# Side-chain changes in a minibinder against ribosomal RNA small subunit methyltransferase G

Target sequence: MKNEKILTLPDISQTTEDRLRAYCELLSHWSSEKVRLTGPKDKETIWSDHIQDCLFALSLLPERGRIIDVGTGGGLPGAAWAICRPDLEVFLLDSQSRKTNALASVIEALGLKNVQVLWGRSEEIAKTERESFDLATARGVSELGIVAEYLSPLVAVGGTVLAIKGPGYVEEMEKIGGRWDTLALGKPDIQGYVNGERQGFLISMVKTGPCPDRFPRKPGKAEKTPWWEDKK

Starting binder sequence: SLRERIERGDLTPEEQTAVFEQIVEVQRQKREAEEAAAAGTAEDPAENARRIEELKALLEVLFPILMKAIKKRI

Predicted complex (target, then binder):
């Protein structure tokens, strides 16, 4: 495994940054214990650890089309990307209805016209929106191989599966042993970045063909019986 | 009245977006004032510092207004 590419924080316009800062502060004011949109509540930590982290992936976004953010939570990375790229259609998916209800109201209040909020599990969405996205992403959802099962069925051939990971991806990738073609995915391209003192990794795989019909498996199966262990 | 509607969180989605856009503008002004302070380029540093505090206070009014309106719809 080779990590020879280092991304830097991209330049964004002042107008875009001002909007991101306002969104960041809005998230910091959201404090309902029944609906946790972000882990940290202070705006400086949300900015440095979450908003800025999302920006490193901007160069990997498609020129046009539809993006789905699986397990979006507080709308990150998807909402940050939608603010930076109003030309893209961004779908924010989360399985918790309380989170999606709150997030939908926030998105409407912000006037973001290029965003849709979806309530559901990725396995169910893949039945009605199969291979209809140009990019699917997940951040902080599960280990890499499981994320790949969630994302591959959503992505059109030629599109991108993007996992946003920390340094633990090394061990997670070793479990897969290069068997990405099982999910119709090409070899991972790994691009590292440093955000403050934290190391992050953008792991992208091209969708090389239709994902086998058996994927995604029933809700919960990916976690219980990892696909790369199914041969045994 | 508008004041009474604000106190109830009774804003239309369009009014909520207008409040959000005002927040964005206030954040922009605050950023510019803070950058001038850090670079030592403010024509009147004491006035610039007072302006920063006024902009912070305005945000403390605007965000609760927006948050109350958003939460009412949930």
């Amino acid at each position: 495994m080779k990590n020879e590419k280092i991304l830097t924080l991209p330049d964004i316009s002042q107008t875009t940054e001002d909007r991101l800062r306002a969104y960041c502060e809005l998230l910091s004011h959201w404090s309902s214990e029944k609906v946790r949109l972000t882990g940290p509540k202070d705006k400086e930590t949300i900015w440095s650890d979450h908003i800025q982290d999302c920006l490193f992936a901007l160069s990997l976004l498609p020129e046009r089309g539809r993006i789905i953010d699986v397990g979006t939570g507080g709308g990150l990375p998807g909402a940050a990307w939608a603010i930076c790229r109003p030309d893209l259609e961004v779908f924010l998916l989360d399985s918790q209805s309380r989170k999606t209800n709150a997030l939908a109201s926030v998105i409407e209040a912000l006037g973001l016209k290029n965003v849709q909020v979806l309530w559901g599990r990725s396995e169910e969405i893949a039945k009605t929106e199969r291979e209809s996205f140009d990019l699917a992403t997940a951040r902080g959802v599960s280990e890499l191989g499981i994320v790949a099962e969630y994302l591959s069925p959503l992505v059109a051939v030629g599109g991108t599966v993007l996992a946003i990971k920390g340094p633990g991806y090394v061990e997670e990738m070793e479990k897969i042993g290069g068997r990405w073609d099982t999910l119709a995915l090409g070899k991972p391209d790994i691009q590292g970045y440093v955000n403050g003192e934290r190391q992050g990794f953008l792991i992208s795989m091209v969708k090389t063909g239709p994902c086998p019909d058996r994927f995604p498996r029933k809700p919960g199966k990916a976690e219980k019986t990892p696909w790369w262990e199914d041969k045994k | 009245s508008l004041r009474e509607r604000i106190e109830r969180g009774d804003l239309t989605p369009e009014e909520q977006t207008a409040v959000f856009e005002q927040i964005v503008e206030v954040q922009r002004q605050k950023r510019e004032a803070e950058e001038a302070a850090a670079a030592g380029t403010a024509e009147d540093p004491a006035e610039n510092a007072r302006r920063i505090e006024e902009l912070k206070a305005l945000l403390e009014v605007l965000f609760p207004i927006l948050m109350k309106a958003i939460k009412k719809r949930i």

The target is ribosomal RNA small subunit methyltransferase G from Dethiosulfovibrionaceae. Its mostly helical site combines a nonpolar patch (Ala22, Leu26, Trp30, Val106, Ala109, Leu110) with charged residues such as Asp18, Arg19, Glu25 and Glu108. The 74-residue binder meets it with its second and third helices and its terminal residue.

All structures and outcomes here come from computation, not laboratory measurement. Each trial is compared with the baseline, the best design up to that point.

## Trial 1: Arginine in place of Pro13

Arginine at binder position 13 is predicted to be very harmful, and the baseline stands. The proline, in helix 2, rests against the target's Glu108. Arginine might seem a natural partner for that acid, but the variant has no reliably modelled complex, so contacts cannot explain the result.

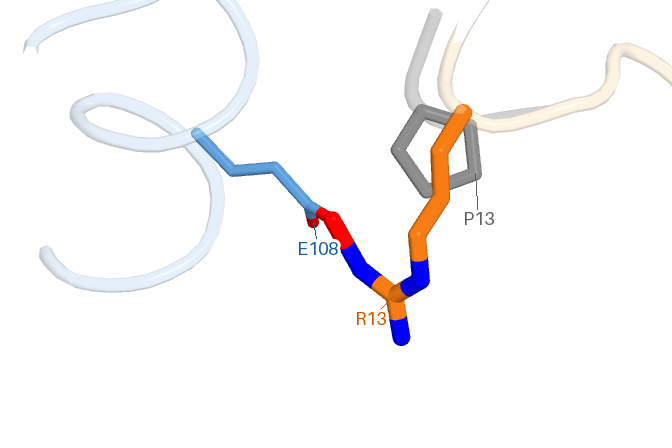
Arginine (orange) in place of the binder's Pro13 (gray), with the target's Glu108 in blue. Only one of the repeated predictions is pictured each time, with dashes for its possible hydrogen bonds; the text follows the consensus of the predictions, so the two can differ.

## Trial 2: Aspartate in place of Val24, histidine in place of Arg31

Together, these helix 2 changes are predicted to be severely harmful. In the baseline, Val24 lies against the target's Asp18 and Arg19, while Arg31 forms a salt bridge with that aspartate and a hydrogen bond to target Gln14. The variant's placement is uncertain. Adding an acid near Asp18 while removing its positive partner could be unfavorable, though neither change is tested alone.

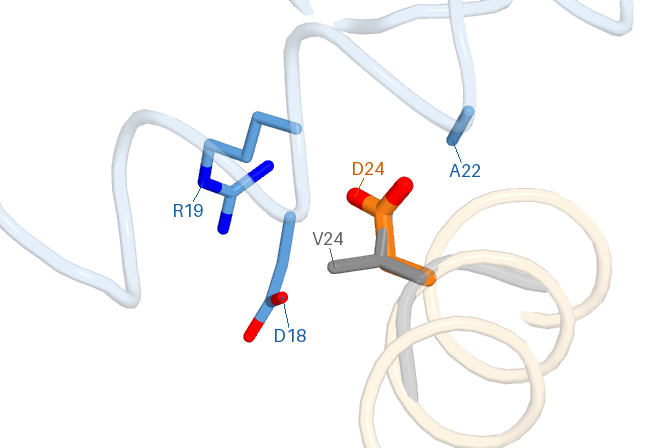
Aspartate in place of Val24, overlaid on the baseline pose, with target Asp18, Arg19 and Ala22.

## Trial 3: Arginine in place of Lys71

This helix 3 change is predicted to be harmless but brings no clear gain, so lysine stays. Lysine leans on the target's Trp30, whereas arginine forms a salt bridge with target Glu33. One interaction may simply offset the other.

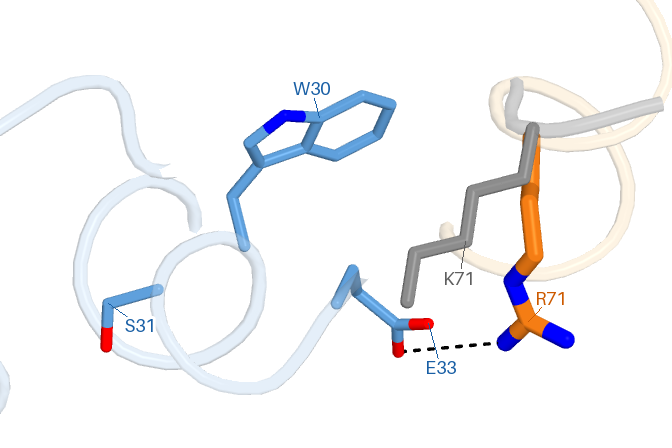
Arginine in place of Lys71, with target Trp30, Ser31 and Glu33.

## Trial 4: Tyrosine in place of Gln27, tryptophan in place of Ile70

The aromatic pair is predicted to be harmful and is dropped. Tyrosine keeps glutamine's contact with target Ala22 and its hydrogen bond to Glu25, and also reaches Arg21. Tryptophan touches the same target residues as isoleucine: Leu26, Trp30, Ser105, Val106 and Ala109. Elsewhere, binder Phe20 gains contacts, but Thr17 loses its hydrogen bonds to the backbone of target Ala109. The added bulk may shift how the helices sit.

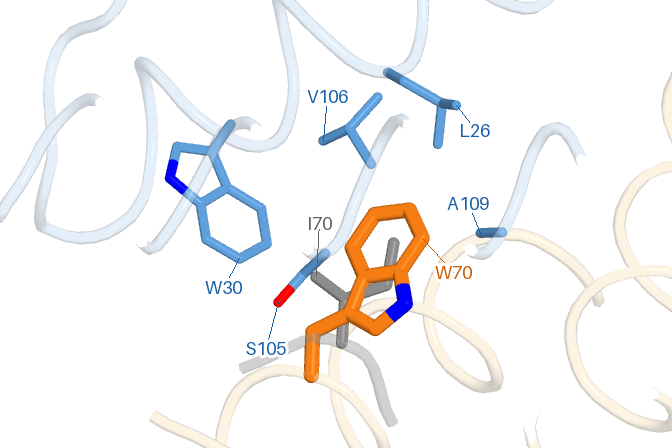
Tryptophan in place of Ile70, with target Leu26, Trp30, Ser105, Val106 and Ala109.

## Trial 5: Leucine in place of Phe20, serine in place of Arg28

Shrinking both helix 2 residues is predicted to be highly harmful. Phe20 covers the target's Ala22 and Leu110, and Arg28 lies against its Asp18. No dependable complex emerges for the variant. The cost could come from reduced nonpolar coverage, the loss of a positive charge near the aspartate, or both.

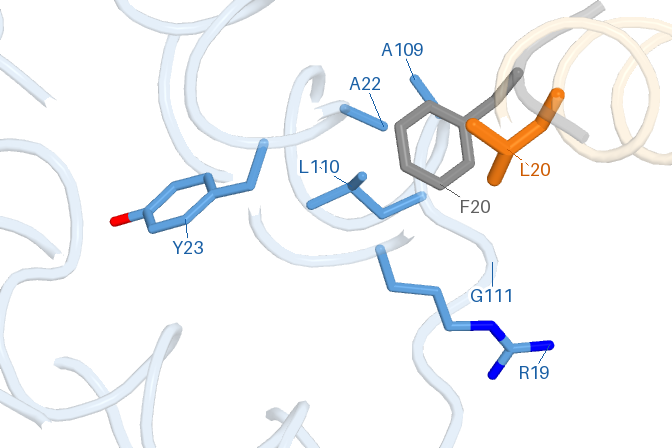
Leucine in place of Phe20, with target residues including Ala22, Tyr23 and Leu110.

## Trial 6: Histidine in place of Ile70

Histidine at this helix 3 position is predicted to be very harmful. Isoleucine sits among the target's Leu26, Trp30, Val106 and Ala109. The new contacts cannot be trusted, but a polar ring plausibly fits poorly in such hydrophobic surroundings.

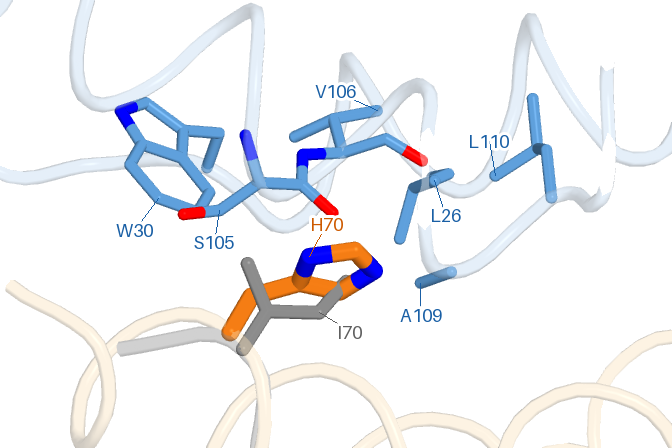
Histidine in place of Ile70, overlaid on the baseline pose, with target residues including Leu26, Trp30 and Val106.

## Trial 7: Tyrosine in place of Ile23, methionine in place of Ile74

The combination is predicted to be strongly harmful. Ile23, in helix 2, only grazes target Ala22, while the terminal Ile74 nestles against target Trp30, Ala102 and Ser105. The variant cannot be placed with confidence, leaving it unclear whether tyrosine's bulk or methionine's flexibility matters.

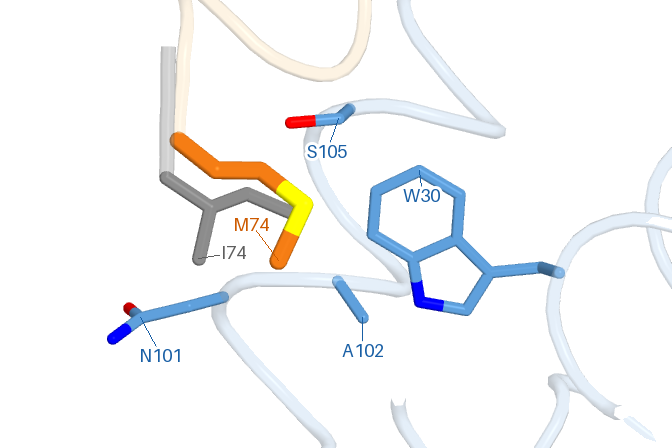
Methionine in place of Ile74, with target Trp30, Asn101, Ala102 and Ser105.

## Trial 8: Arginine in place of Glu21

Reversing this charge in helix 2 is predicted to be severely harmful, so the starting design remains the baseline. The binder's Glu21 forms a salt bridge with the target's Arg19. Arginine would presumably turn that attraction into repulsion, although no reliable structure shows it.

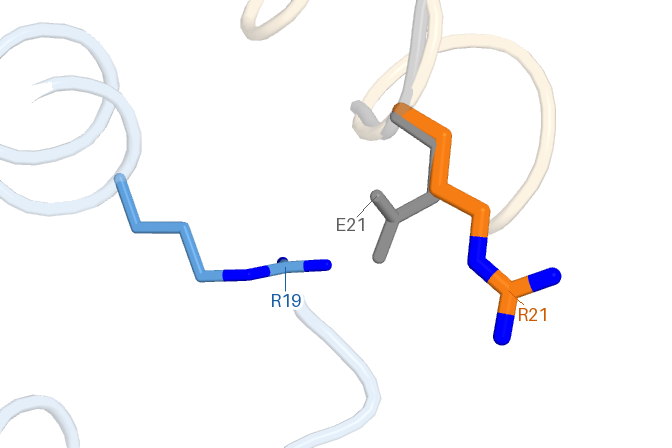
Arginine in place of Glu21, overlaid on the baseline pose, with target Arg19.

## Trial 9: Methionine in place of Phe63

Methionine here is predicted to be very helpful, and it enters the baseline. From helix 3 it touches the same target residues as phenylalanine: Glu25, Leu26 and His29. A flexible chain may follow this surface better than a rigid ring.

The surrounding shifts do not explain so large a gain. Binder Ile23 settles against target Ala22, but Gln27 and Arg31 lose their hydrogen bonds to target Glu25 and Gln14, respectively. Binder Ile70 leaves target Leu26, and binder Glu60 comes close to the like-charged Glu25.

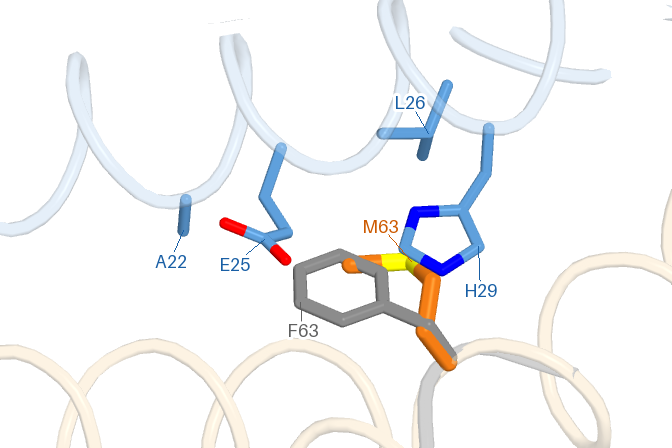
Methionine in place of Phe63, with target Ala22, Glu25, Leu26 and His29.

## Trial 10: Leucine in place of Glu60, tryptophan in place of Ile70

These helix 3 changes are predicted to be highly harmful, and neither is kept. Leucine removes the negative charge near target Glu25, while tryptophan enlarges the side chain facing target Trp30 and Val106. No credible binding arrangement results. Tryptophan also appears in trial 4, which suggests crowding, but neither trial isolates it.

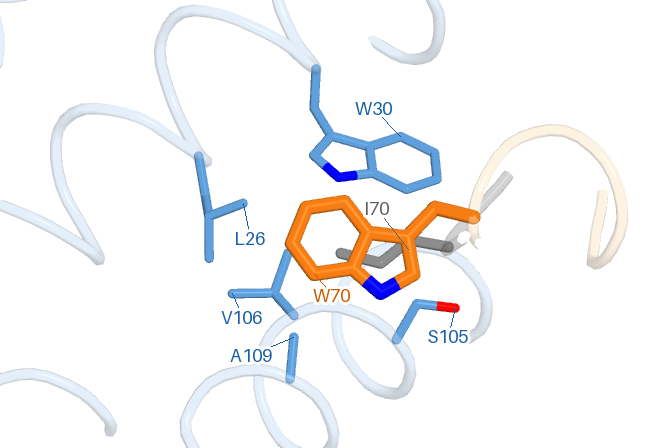
Tryptophan in place of Ile70, with target Leu26, Trp30, Ser105, Val106 and Ala109.

## Trial 11: Leucine in place of Met67

This change is predicted to be helpful and is carried forward. Like methionine, leucine lies against the target's Leu26, His29 and Trp30, and binder Gln27 regains its hydrogen bond to target Glu25. Leucine suits a helix and has less flexibility to give up on binding, which may account for the gain.

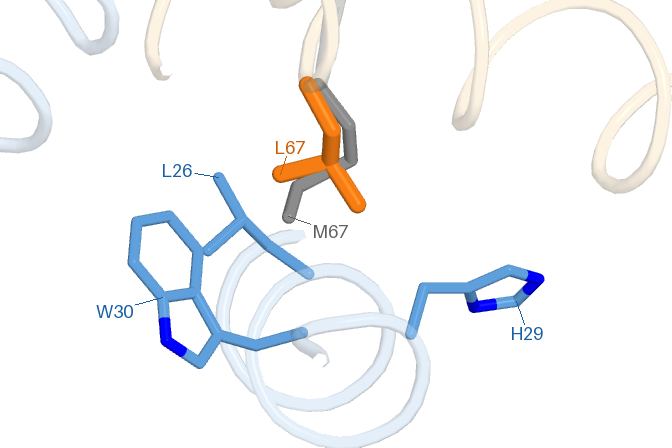
Leucine in place of Met67, with target Leu26, His29 and Trp30.

## Trial 12: Histidine in place of Ile70

On the updated baseline, histidine is again predicted to be very harmful. Isoleucine now contacts target Trp30, Ser105, Val106 and Ala109, and the variant once more lacks a trustworthy placement. The apparent need for a nonpolar side chain persists despite the changes at binder positions 63 and 67.

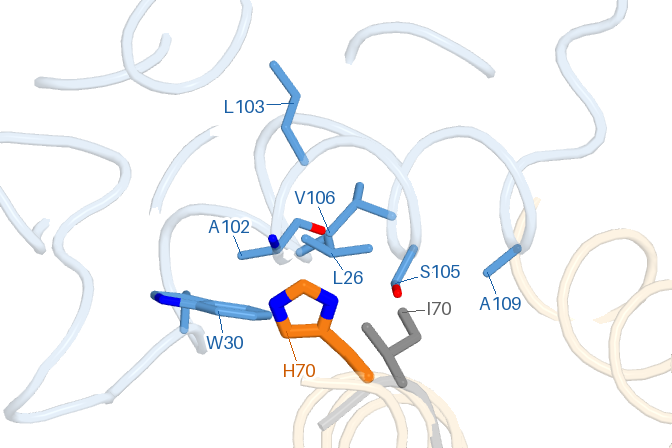
Histidine in place of Ile70, overlaid on the baseline pose, with target residues including Trp30, Ser105, Val106 and Ala109.

## Trial 13: Isoleucine in place of Pro13, leucine in place of Gln27

The pair is predicted to be helpful, and both changes join the baseline. Isoleucine keeps proline's contact with target Glu108. Leucine stays against target Arg21 and Ala22 and exchanges the hydrogen bond to Glu25 for packing.

Binder Arg31 recovers its hydrogen bond to target Gln14, Ile70 and Arg73 gain hydrogen bonds to target Ser105, and Glu60 no longer sits close to target Glu25. In exchange, binder Thr17 loses its bond to the target's Glu108 backbone, and Ile23 loses its packing against target Ala22. Helix 2 may be seated better, but neither change can be credited alone.

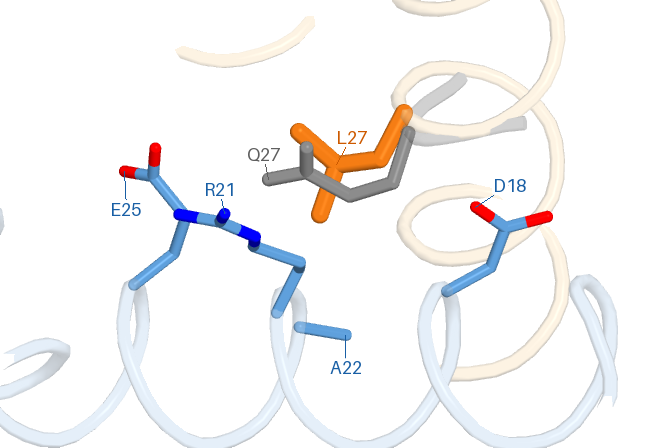
Leucine in place of Gln27, with target Asp18, Arg21, Ala22 and Glu25.

## Trial 14: Phenylalanine in place of Gln16

Phenylalanine in this part of helix 2 is predicted to be strongly harmful. Glutamine rests on target Ala109, whose backbone is hydrogen-bonded to binder Thr17. A large ring might disrupt this close approach, though the variant's model is too uncertain to confirm it.

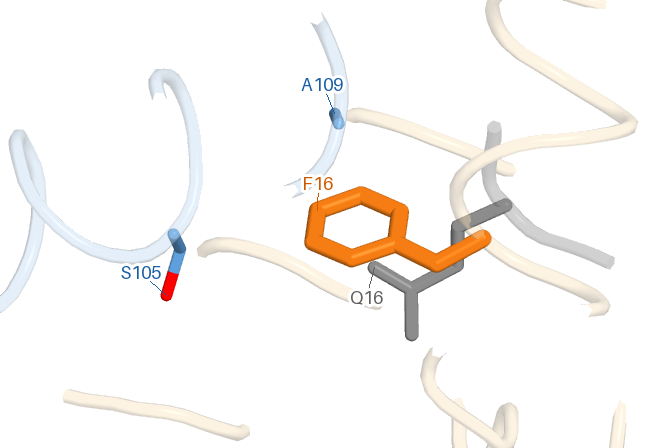
Phenylalanine in place of Gln16, with target Ser105 and Ala109.

## Trial 15: Tyrosine in place of Phe20, leucine in place of Ile70

Made together, these changes are predicted to be harmful. Tyrosine preserves the ring's contacts with target Ala22 and Leu110. Leucine keeps target Trp30 and Val106 and reaches Leu26, but loses Ala109 and Ser105, including the hydrogen bond to the serine. Binder Thr17 also loses its backbone-to-backbone bond with target Ala109, suggesting a looser fit along that helix.

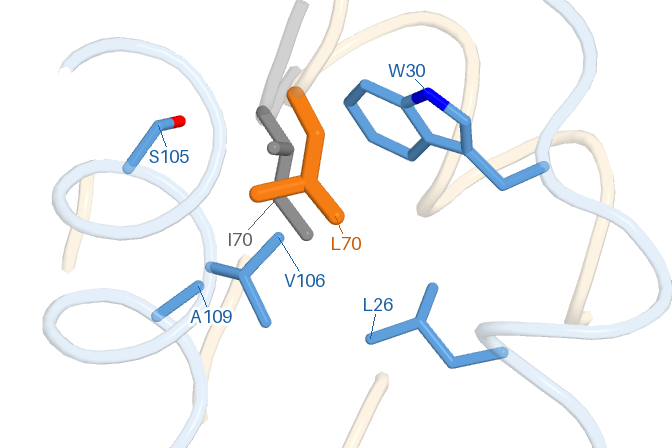
Leucine in place of Ile70, with target Leu26, Trp30, Ser105, Val106 and Ala109.

## Trial 16: Tyrosine in place of Arg73, phenylalanine in place of Ile74

This pair at the binder's C-terminus is predicted to be harmful, leaving the baseline unchanged. Arginine forms a salt bridge with target Glu108 and hydrogen bonds to Ser105, whereas tyrosine merely brushes the serine. Phenylalanine retains isoleucine's contacts with target Trp30, Asn101 and Ala102 but not Ser105, and binder Ile70 loses its hydrogen bond there too. Losing this polar network is a likely cause, though the changes are not separated.

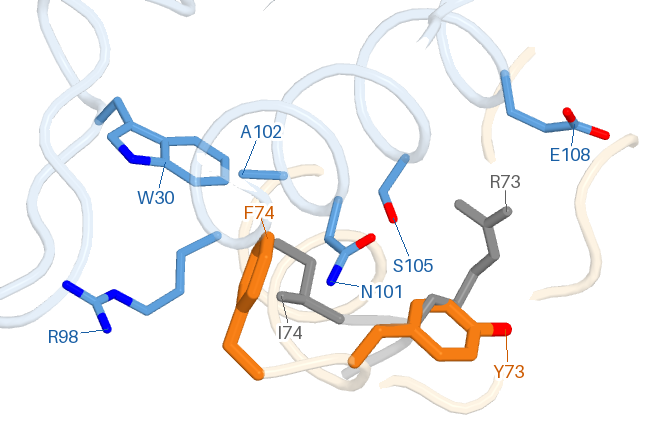
Tyrosine in place of Arg73 and phenylalanine in place of Ile74, with target residues including Trp30, Ser105 and Glu108.

## Trial 17: Threonine in place of Glu35

Threonine is predicted to be harmless, with no real advantage, and is not adopted. The helix 2 glutamate scarcely reaches target Gln14, and threonine makes no lasting contact, as fits a position at the edge of the interface.

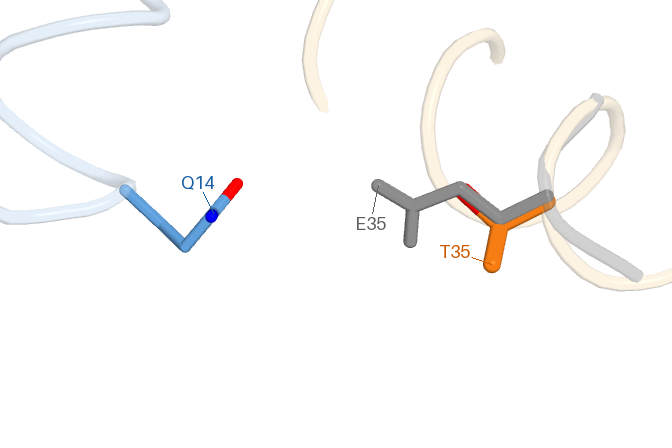
Threonine in place of Glu35, with target Gln14.

## Trial 18: Tyrosine in place of Phe20

On its own, tyrosine is predicted to be harmless but no improvement, so phenylalanine stays. The ring still covers target Ala22 and Leu110, and a new hydrogen bond to the target's Arg19 backbone brings no evident benefit. This points to leucine at position 70 as the likelier source of harm in trial 15.

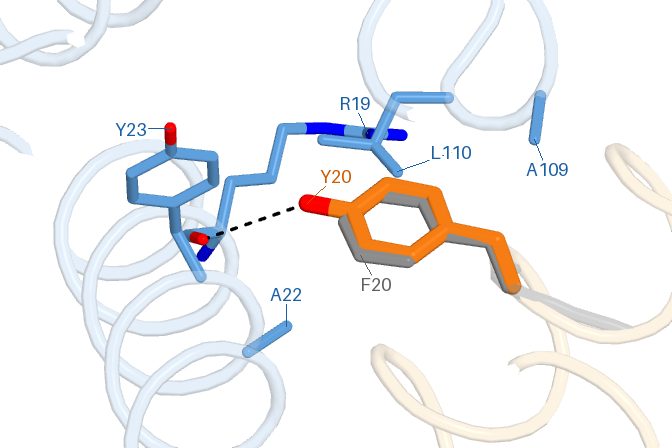
Tyrosine in place of Phe20, with target Arg19, Ala22, Tyr23, Ala109 and Leu110.

## The best-ranked design: Ile13, Leu27, Met63 and Leu67

Final binder sequence: SLRERIERGDLTIEEQTAVFEQIVEVLRQKREAEEAAAAGTAEDPAENARRIEELKALLEVLMPILLKAIKKRI

This design combines the changes from trials 9, 11 and 13. It ranks far above the start, and its interface is predicted with confidence.

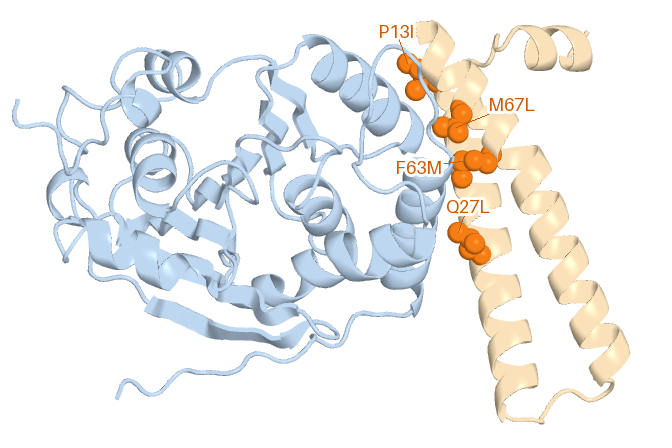
The final complex, with the target pale blue, the binder pale orange and the side chains that differ from the start as orange spheres.

## What this target wants from a binder

On helix 3, the predictions favor nonaromatic, hydrophobic side chains: Met63 and Leu67 against the target's Leu26 and His29, and Ile70 against its Trp30 and Val106. Shape appears to matter at position 70, since every variant with histidine, tryptophan or leucine there ranks lower. At the binder's end, the favored design keeps Arg73 paired with target Glu108 and Ile74 against target Trp30.

On helix 2, the predictions favor an aromatic ring at position 20, Ile13 and Leu27 as a pair, and Thr17 bonded to the backbone of target Ala109. Charges are best kept complementary, with Glu21 facing target Arg19 and Arg31 facing target Asp18, around the nonpolar Val24. The predictions argue against arginine at binder positions 13 or 21, a bulky ring at 16, a polar ring at 70, and changes that strip hydrogen bonds from the target's Ser105 and Ala109.